Client: The target is large ribosomal subunit protein bL21 from Planctomycetota.

Target sequence: MYAVIDDRGHQYKVAQGDRFDVQLMDLADGQDRIEFNRILLVGDTGSAPKVGTPVVAGAKVTAKILERLKGDKITIQKFRRRKNYRRKTGHRQQYLRLEVESITG

Starting binder: SDEDYFRALLALLKNIVPGYEEKYYNAMRILIEDMDKEFIREFIRRYGDEVPPEAVERLRELLRQ

Folding the sequences together gives this model.
């Protein structure tokens, strides 16, 4: 069984046990899991797939929060031969690394 | 199996909600990202008449990459 999650404009194809990274979100104190209720598709072996209109009713993905990450928003080097000039400016996007515990659909 | 993914892709593309097309086409791309080009060619051969023309165009674009 797998699902396609729609989270804040980004889509993720996930199965149980998969790890994926999402944009940081507000969490309650002590929160260690996230539920994703906007599921665009649920696929299963030997079963008809369920497709959202736009979301699959009653479908959800529960994921365990593994860690908080800082990713680099890398400013592109203008050319590789620019001697003695390097300027990196960027806003570091923060992410949550998740592990899929369950898919209900 | 490839047949499960054929059915999933067909169901996705037959159920595009107007106003949400880019979500479905992003889902399409993600759904098939691990599939080879022969999968895409075979899908178009089998189901190209059953999906929107824009879907076929986007699938053909993926074949050109």
């Amino acid at each position: 069984m797998y699902a396609v999650i729609d989270d804040r404009g980004h889509q993720y194809k996930v199965a149980q046990g998969d790890r994926f990274d999402v944009q940081l979100m507000d969490l309650a104190d002590g929160q260690d899991r996230i539920e994703f209720n906007r599921i665009l598709l649920v696929g299963d072996t030997g079963s008809a797939p369920k497709v959202g209109t736009p979301v699959v009713a009653g479908a959800k993905v529960t994921a365990k929060i593994l860690e908080r990450l800082k990713g680099d928003k890398i400013t592109i080097q203008k050319f590789r031969r620019r001697k003695n000039y390097r300027r990196k400016t960027g806003h570091r996007q923060q992410y949550l690394r998740l592990e899929v515990e369950s898919i209900t659909g | 199996s490839d047949e499960d993914y054929f059915r999933a892709l067909l169901a996705l593309l037959k159920n595009i909600v107007p106003g949400y097309e880019e979500k479905y086409y992003n889902a399409m791309r993600i759904l098939i990202e691990d599939m080879d080009k022969e999968f895409i060619r075979e899908f178009i051969r089998r189901y190209g008449d059953e999906v929107p023309p824009e879907a076929v165009e986007r699938l053909r674009e993926l074949l050109r990459q």

Consultant: Every structure and every effect on binding discussed here is a computed prediction, not a measurement.

Client: In the first step, is the binder mutation A11→R an improvement or a regression over the starting design?

Consultant: A large predicted regression. The binder's A11, in helix 1, only grazes target P49 and V51, and with arginine there the binder has no reliable placement. A long, charged side chain probably suits that nonpolar patch poorly.

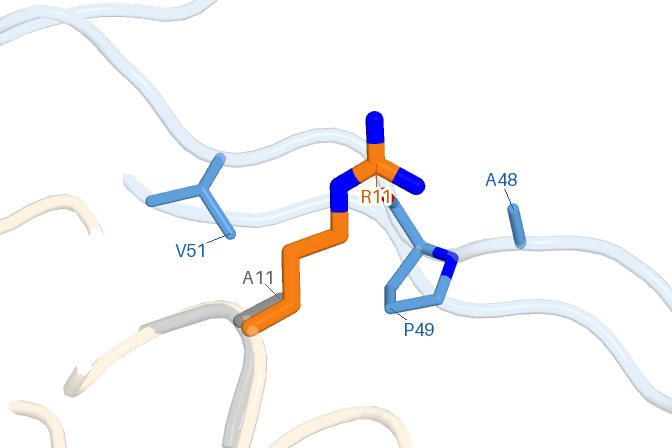
Binder A11→R beside target A48, P49 and V51, with the old side chain gray, the new one orange and target residues blue. Here and below, any dashes link polar atoms that lie close in one sampled model; the description keeps to bonds found in a majority of the models.

Client: Does Y24→H weaken or strengthen the binder's grip?

Consultant: It weakens the modelled grip. Y24, in binder helix 2, hydrogen-bonds to the backbone of target G52, while histidine only brushes target G52 and P54, apparently too short to make that bond. A new contact between binder R7 and target P49 does not compensate.

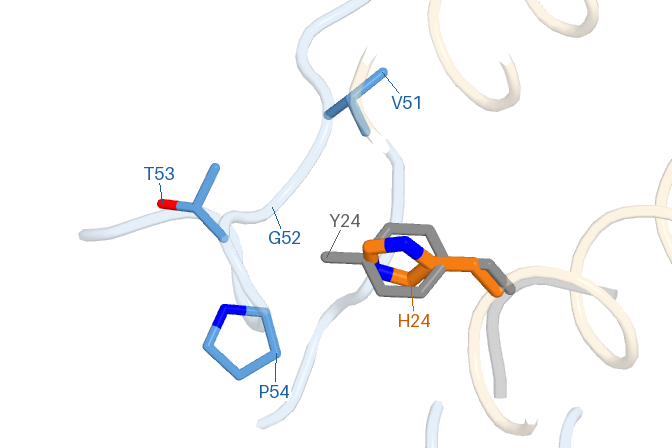
Binder Y24→H near target G52 and P54.

Client: What do Y5→N, A11→I and Y20→F together do to affinity?

Consultant: They sharply reduce predicted affinity. Beforehand, binder Y5 in helix 1 rests on target Y2, A11 skims target P49 and V51, and the loop residue Y20 lies against target P54. The variant cannot be placed with confidence, and the blame cannot be pinned on one mutation.

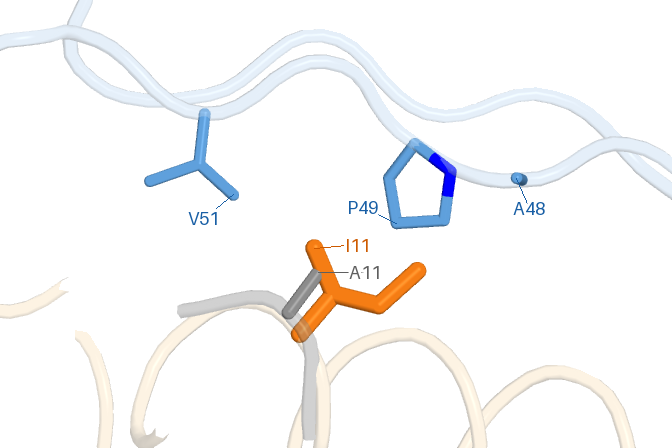
Binder A11→I beside target A48, P49 and V51.

Client: Choose one label for L31→E: beneficial, detrimental or neutral.

Consultant: Strongly detrimental, by prediction. L31, in binder helix 2, sits against target Y2, and its backbone hydrogen-bonds to target K13. With glutamate, no convincing complex forms, perhaps because a charge is costly where leucine covers an aromatic ring.

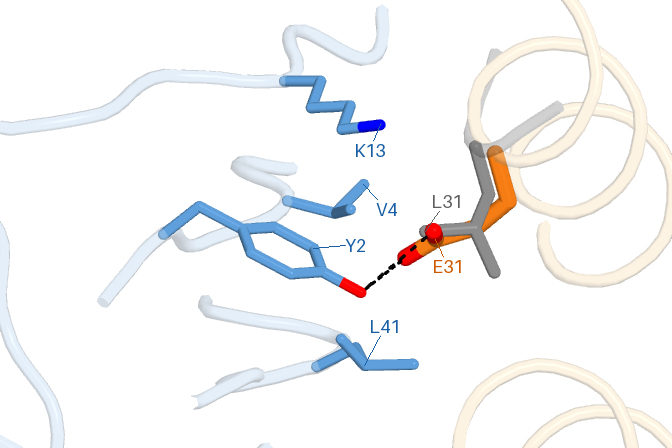
Binder L31→E among target Y2, V4, K13 and L41.

Client: Is L31→A an improvement or a regression over the running best?

Consultant: A large computed regression. The binder again lacks a dependable position. Alanine is uncharged and could still make the backbone bond to target K13, so these two steps suggest that leucine's nonpolar bulk against target Y2 is what matters.

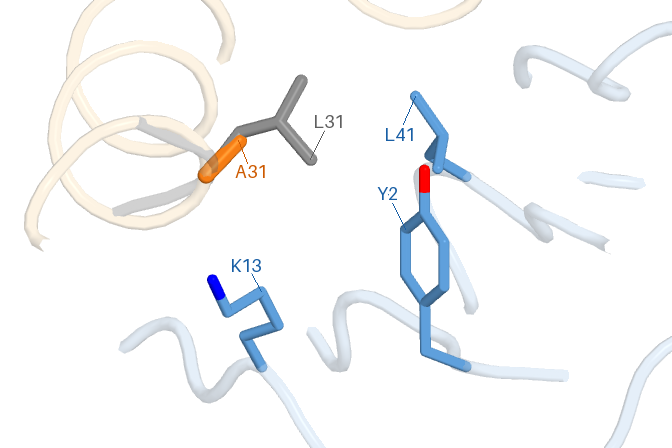
Binder L31→A, laid onto the earlier design's pose, with target Y2, K13 and L41.

Client: Does N15→Y loosen or tighten the grip?

Consultant: It is predicted to loosen it greatly. N15, in a binder loop, leans on target V51, whereas the tyrosine variant finds no clear way to sit on the target. The ring may be too bulky for this spot.

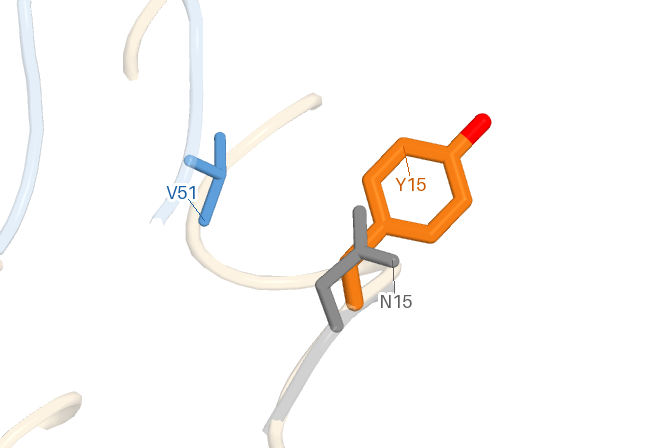
Binder N15→Y next to target V51.

Client: What does Y5→E do to affinity?

Consultant: It reduces expected affinity. The binder trades a ring resting on target Y2 for a glutamate that hardly reaches target K13. Binder A8 also leaves target P49, and target K13 loses both its hydrogen bond to binder L31 and its salt bridge to binder D34. The tyrosine seems to help seat its neighbours.

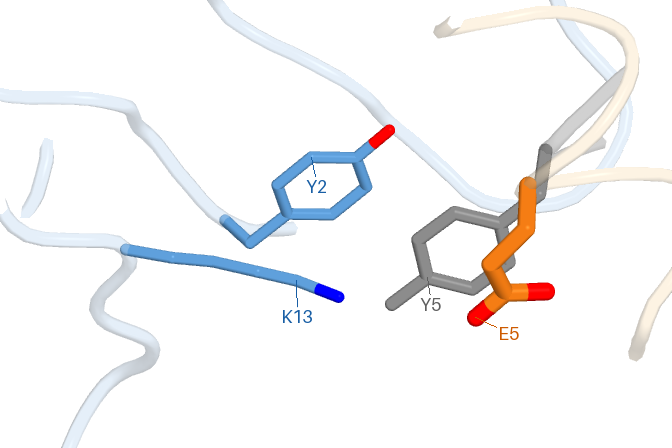
Binder Y5→E with target Y2 and K13.

Client: Is D4→N beneficial, detrimental or neutral?

Consultant: Beneficial in the prediction, so it becomes the running best. D4, in binder helix 1, hydrogen-bonds to the backbone of target G46. Asparagine instead lies against target D44 and hydrogen-bonds to it, plausibly because a neutral amide can approach an acid that would repel aspartate. Binder R7 also gains contact with target P49, and binder A8 with target L41.

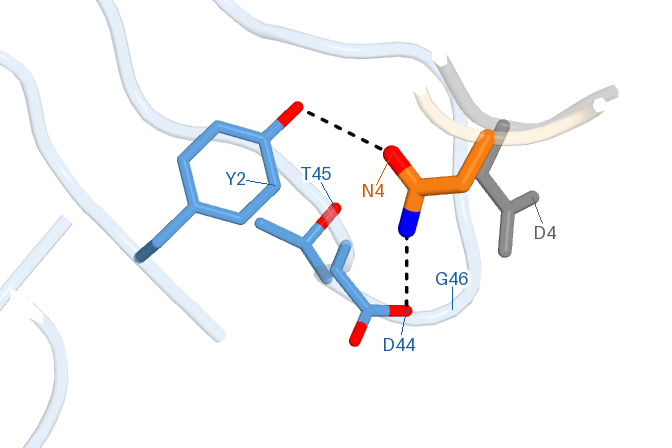
Binder D4→N near target D44, T45 and G46.

Client: With N4 in place, is A27→Y an improvement or a regression?

Consultant: A large predicted regression. A27, in binder helix 2, lightly touches target V4 and L40, and tyrosine leaves the binding geometry unresolved. There is probably too little room for a ring between the helix and the target's strands.

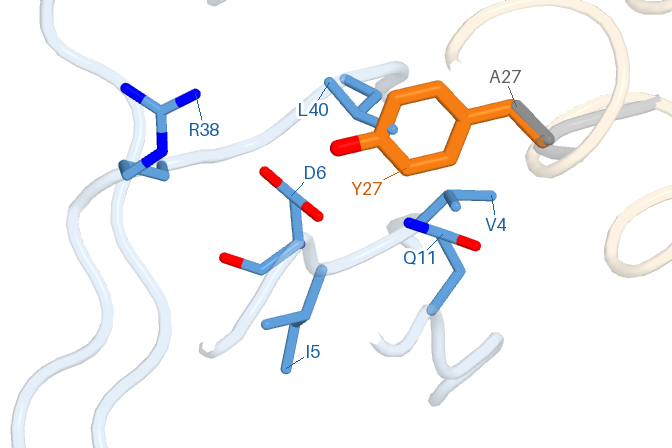
Binder A27→Y, overlaid on the earlier design's pose, with target V4, D6, Q11 and L40.

Client: Do Y5→H, R7→V and I30→M weaken or strengthen the grip?

Consultant: They weaken the computed grip. In binder helix 1, H5 loses tyrosine's steady contact with target Y2, and V7 scarcely reaches target P49, where arginine rests. In helix 2, M30 covers target Q11, Y12 and K13 as isoleucine does. That points toward the helix 1 mutations, though neither is isolated.

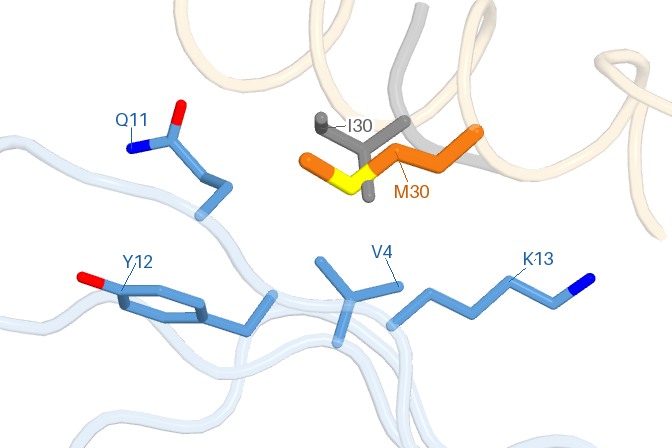
Binder I30→M with target V4, Q11, Y12 and K13.

Client: What happens to affinity with N4→D, N15→E and I30→T?

Consultant: Predicted affinity falls steeply. Binder residue 4 abandons target D44 for T45 and the G46 backbone, and binder A8 loses target L41. The binder's E15 still meets target V51, while T30 keeps isoleucine's partners and adds target V4. Undoing the earlier gain probably contributes, but the contacts do not explain so large a fall.

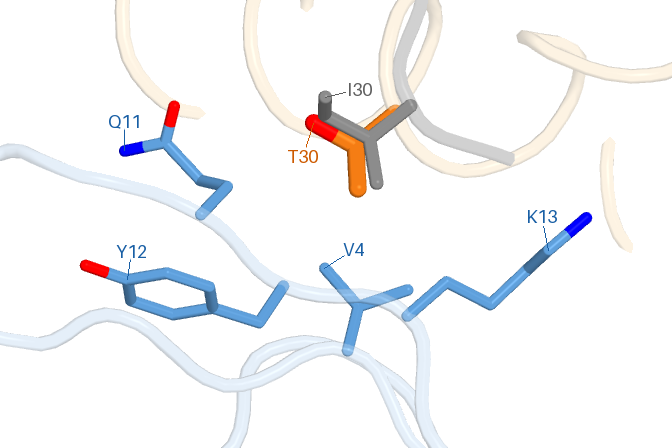
Binder I30→T with target V4, Q11, Y12 and K13.

Client: Which label fits N15→Q: beneficial, detrimental or neutral?

Consultant: Neutral, as modelled, so the running best keeps N15. Both amides lie against target V51. This binder position appears to accept a slightly longer, flexible side chain far more readily than tyrosine's ring.

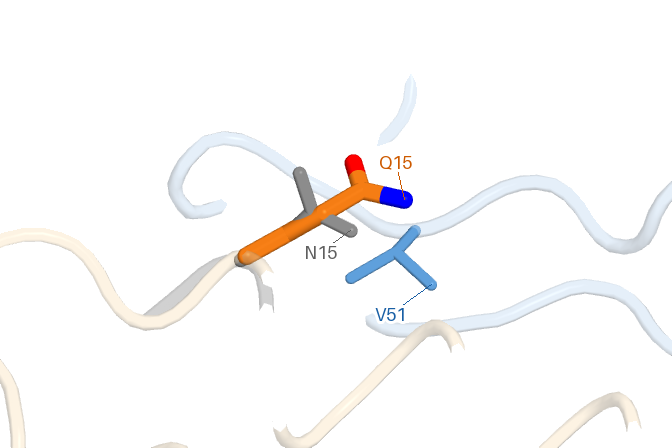
Binder N15→Q next to target V51.

Client: Is A11→L an improvement or a regression?

Consultant: Neither; its predicted binding is on par, and A11 stays. Leucine meets target P49 more fully than alanine, and binder L12 gains target V51. However, binder A8 loses target L41, and binder D34 loses its salt bridge to target K13. These and other shifts may cancel out.

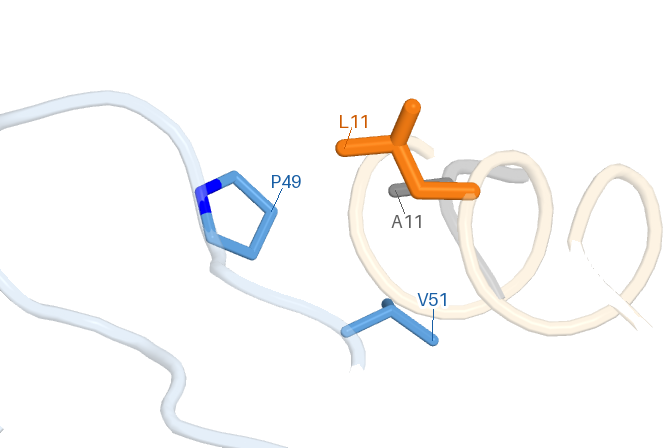
Binder A11→L beside target P49 and V51.

Client: Do K23→W, Y24→F and I30→T weaken or strengthen the grip?

Consultant: They strengthen the predicted grip, and all three helix 2 mutations enter the running best. Binder K23 touches target L40 and forms a salt bridge with target D6, but sits near the like charge of target R38. Tryptophan lies against all three and hydrogen-bonds to the backbone of target P54. Binder F24 gives up the bond to target G52 and settles on P54, while T30 adds target V4.

Less repulsion and more nonpolar contact could explain the gain, but no single mutation can claim it. T30 also appears in an earlier losing combination.

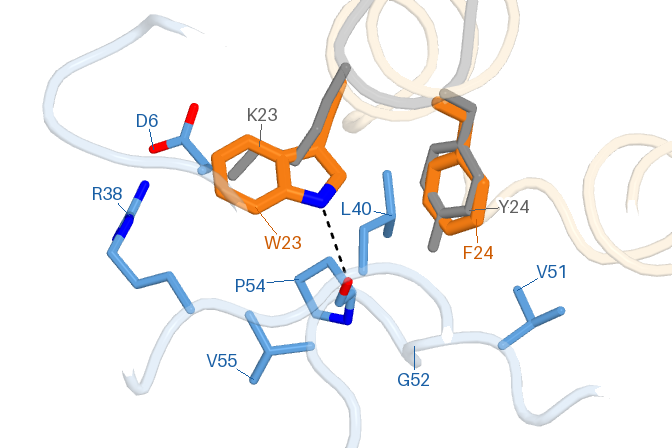
Binder K23→W and Y24→F with target D6, R38, L40, G52 and P54.

Client: What do Y20→V, F24→Y and T30→L do to affinity?

Consultant: They greatly reduce computed affinity. Binder V20 keeps only a trace of tyrosine's contact with target P54, while Y24 recovers the bond to target G52. Binder L30 loses target V4 and takes over the backbone bond to target K13 from binder L31. Poorer coverage of target P54 and V4 is a plausible cause, and the restored hydrogen bond does not rescue the combination.

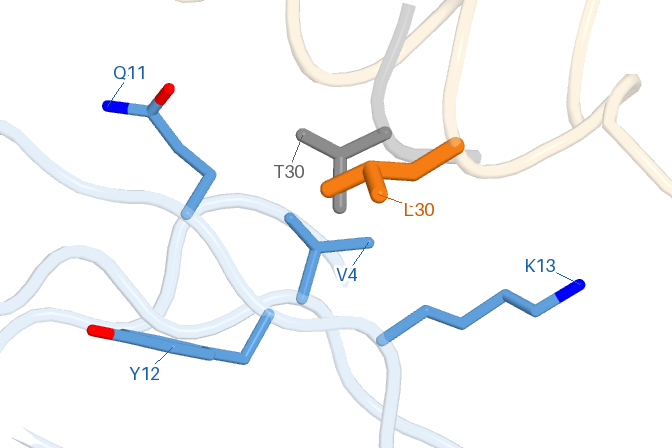
Binder T30→L with target V4, Q11, Y12 and K13.

Client: Choose one label for R7→P, L12→I and Y20→L together: beneficial, detrimental or neutral.

Consultant: Severely detrimental, by prediction. In the running best, R7 hydrogen-bonds to the backbone of target S47, L12 meets target L41, and Y20 meets target P54. The variant has no trustworthy bound arrangement. Proline may disturb binder helix 1, but either of the other mutations could also spoil the fit.

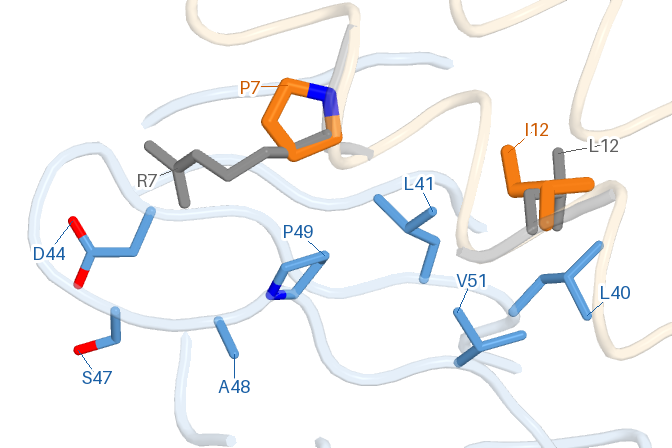
Binder R7→P and L12→I, laid onto the earlier design's pose, near target L41, S47 and P49.

Client: Is Y5→W an improvement or a regression?

Consultant: A large modelled regression. Tryptophan touches target Y2 and K13 just as tyrosine does, and binder R7 and A8 even gain contacts. Yet binder L31 loses its packing against target Y2 and L41. The larger ring may displace that leucine, which would fit its sensitivity in earlier steps.

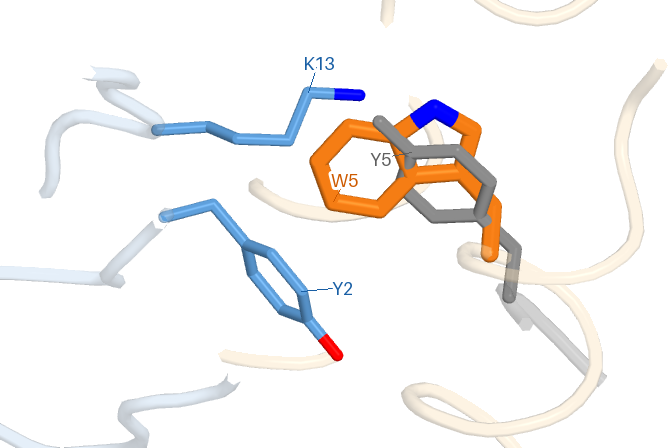
Binder Y5→W with target Y2 and K13.

Client: Does W23→L weaken or strengthen the grip?

Consultant: It strengthens the expected grip and becomes the running best. Leucine keeps target L40 but gives up tryptophan's contacts with target D6, R38 and P54, and binder L31 loses target V4. These losses do not explain the gain. Perhaps a compact nonpolar side chain on target L40 is all this position needs.

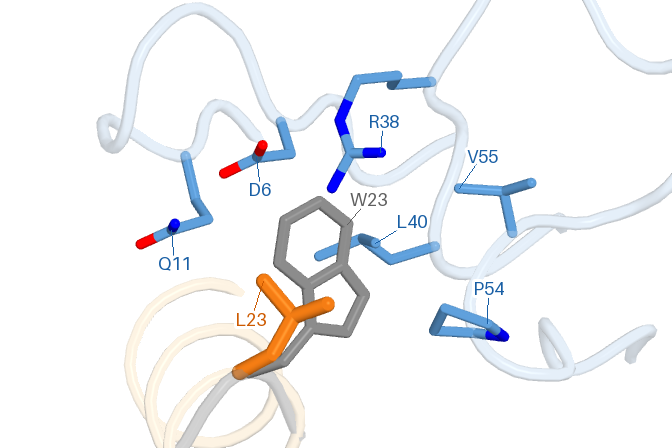
Binder W23→L near target D6, R38, L40 and P54.

Client: Which design is best overall?

Consultant: The one carrying D4→N, K23→L, Y24→F and I30→T. It is predicted to bind far better than the start, with a confidently modelled interface.

Final binder: SDENYFRALLALLKNIVPGYEELFYNAMRTLIEDMDKEFIREFIRRYGDEVPPEAVERLRELLRQ

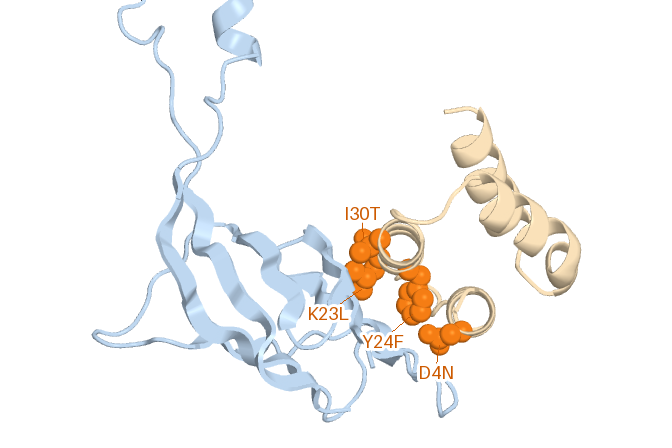
The whole final complex, with the target pale blue, the binder pale orange and side chains that differ from the start as orange spheres.

Client: What does this target want from a binder?

Consultant: The predictions favor closely fitted, largely nonpolar contacts. Binder Y5 and L31 cover target Y2, and binder A8, L12 and L31 gather around target L41. Binder L23 and A27 meet target L40, while the rings of binder Y20 and F24 rest on target P54.

Among the binder's polar residues, they favor neutral asparagine over aspartate at position 4 and accept either amide at 15. T30 lies across target V4, Q11, Y12 and K13, although its merit, like that of F24, is never isolated. Binder D34 supplies a salt bridge to target K13.

On the binder, the predictions argue against shrinking or charging L31, replacing Y5 with glutamate or tryptophan, and placing arginine at 11, histidine at 24, or tyrosine at 15 or 27. They favor fit over size: leucine does better than tryptophan at 23 despite touching less of the target.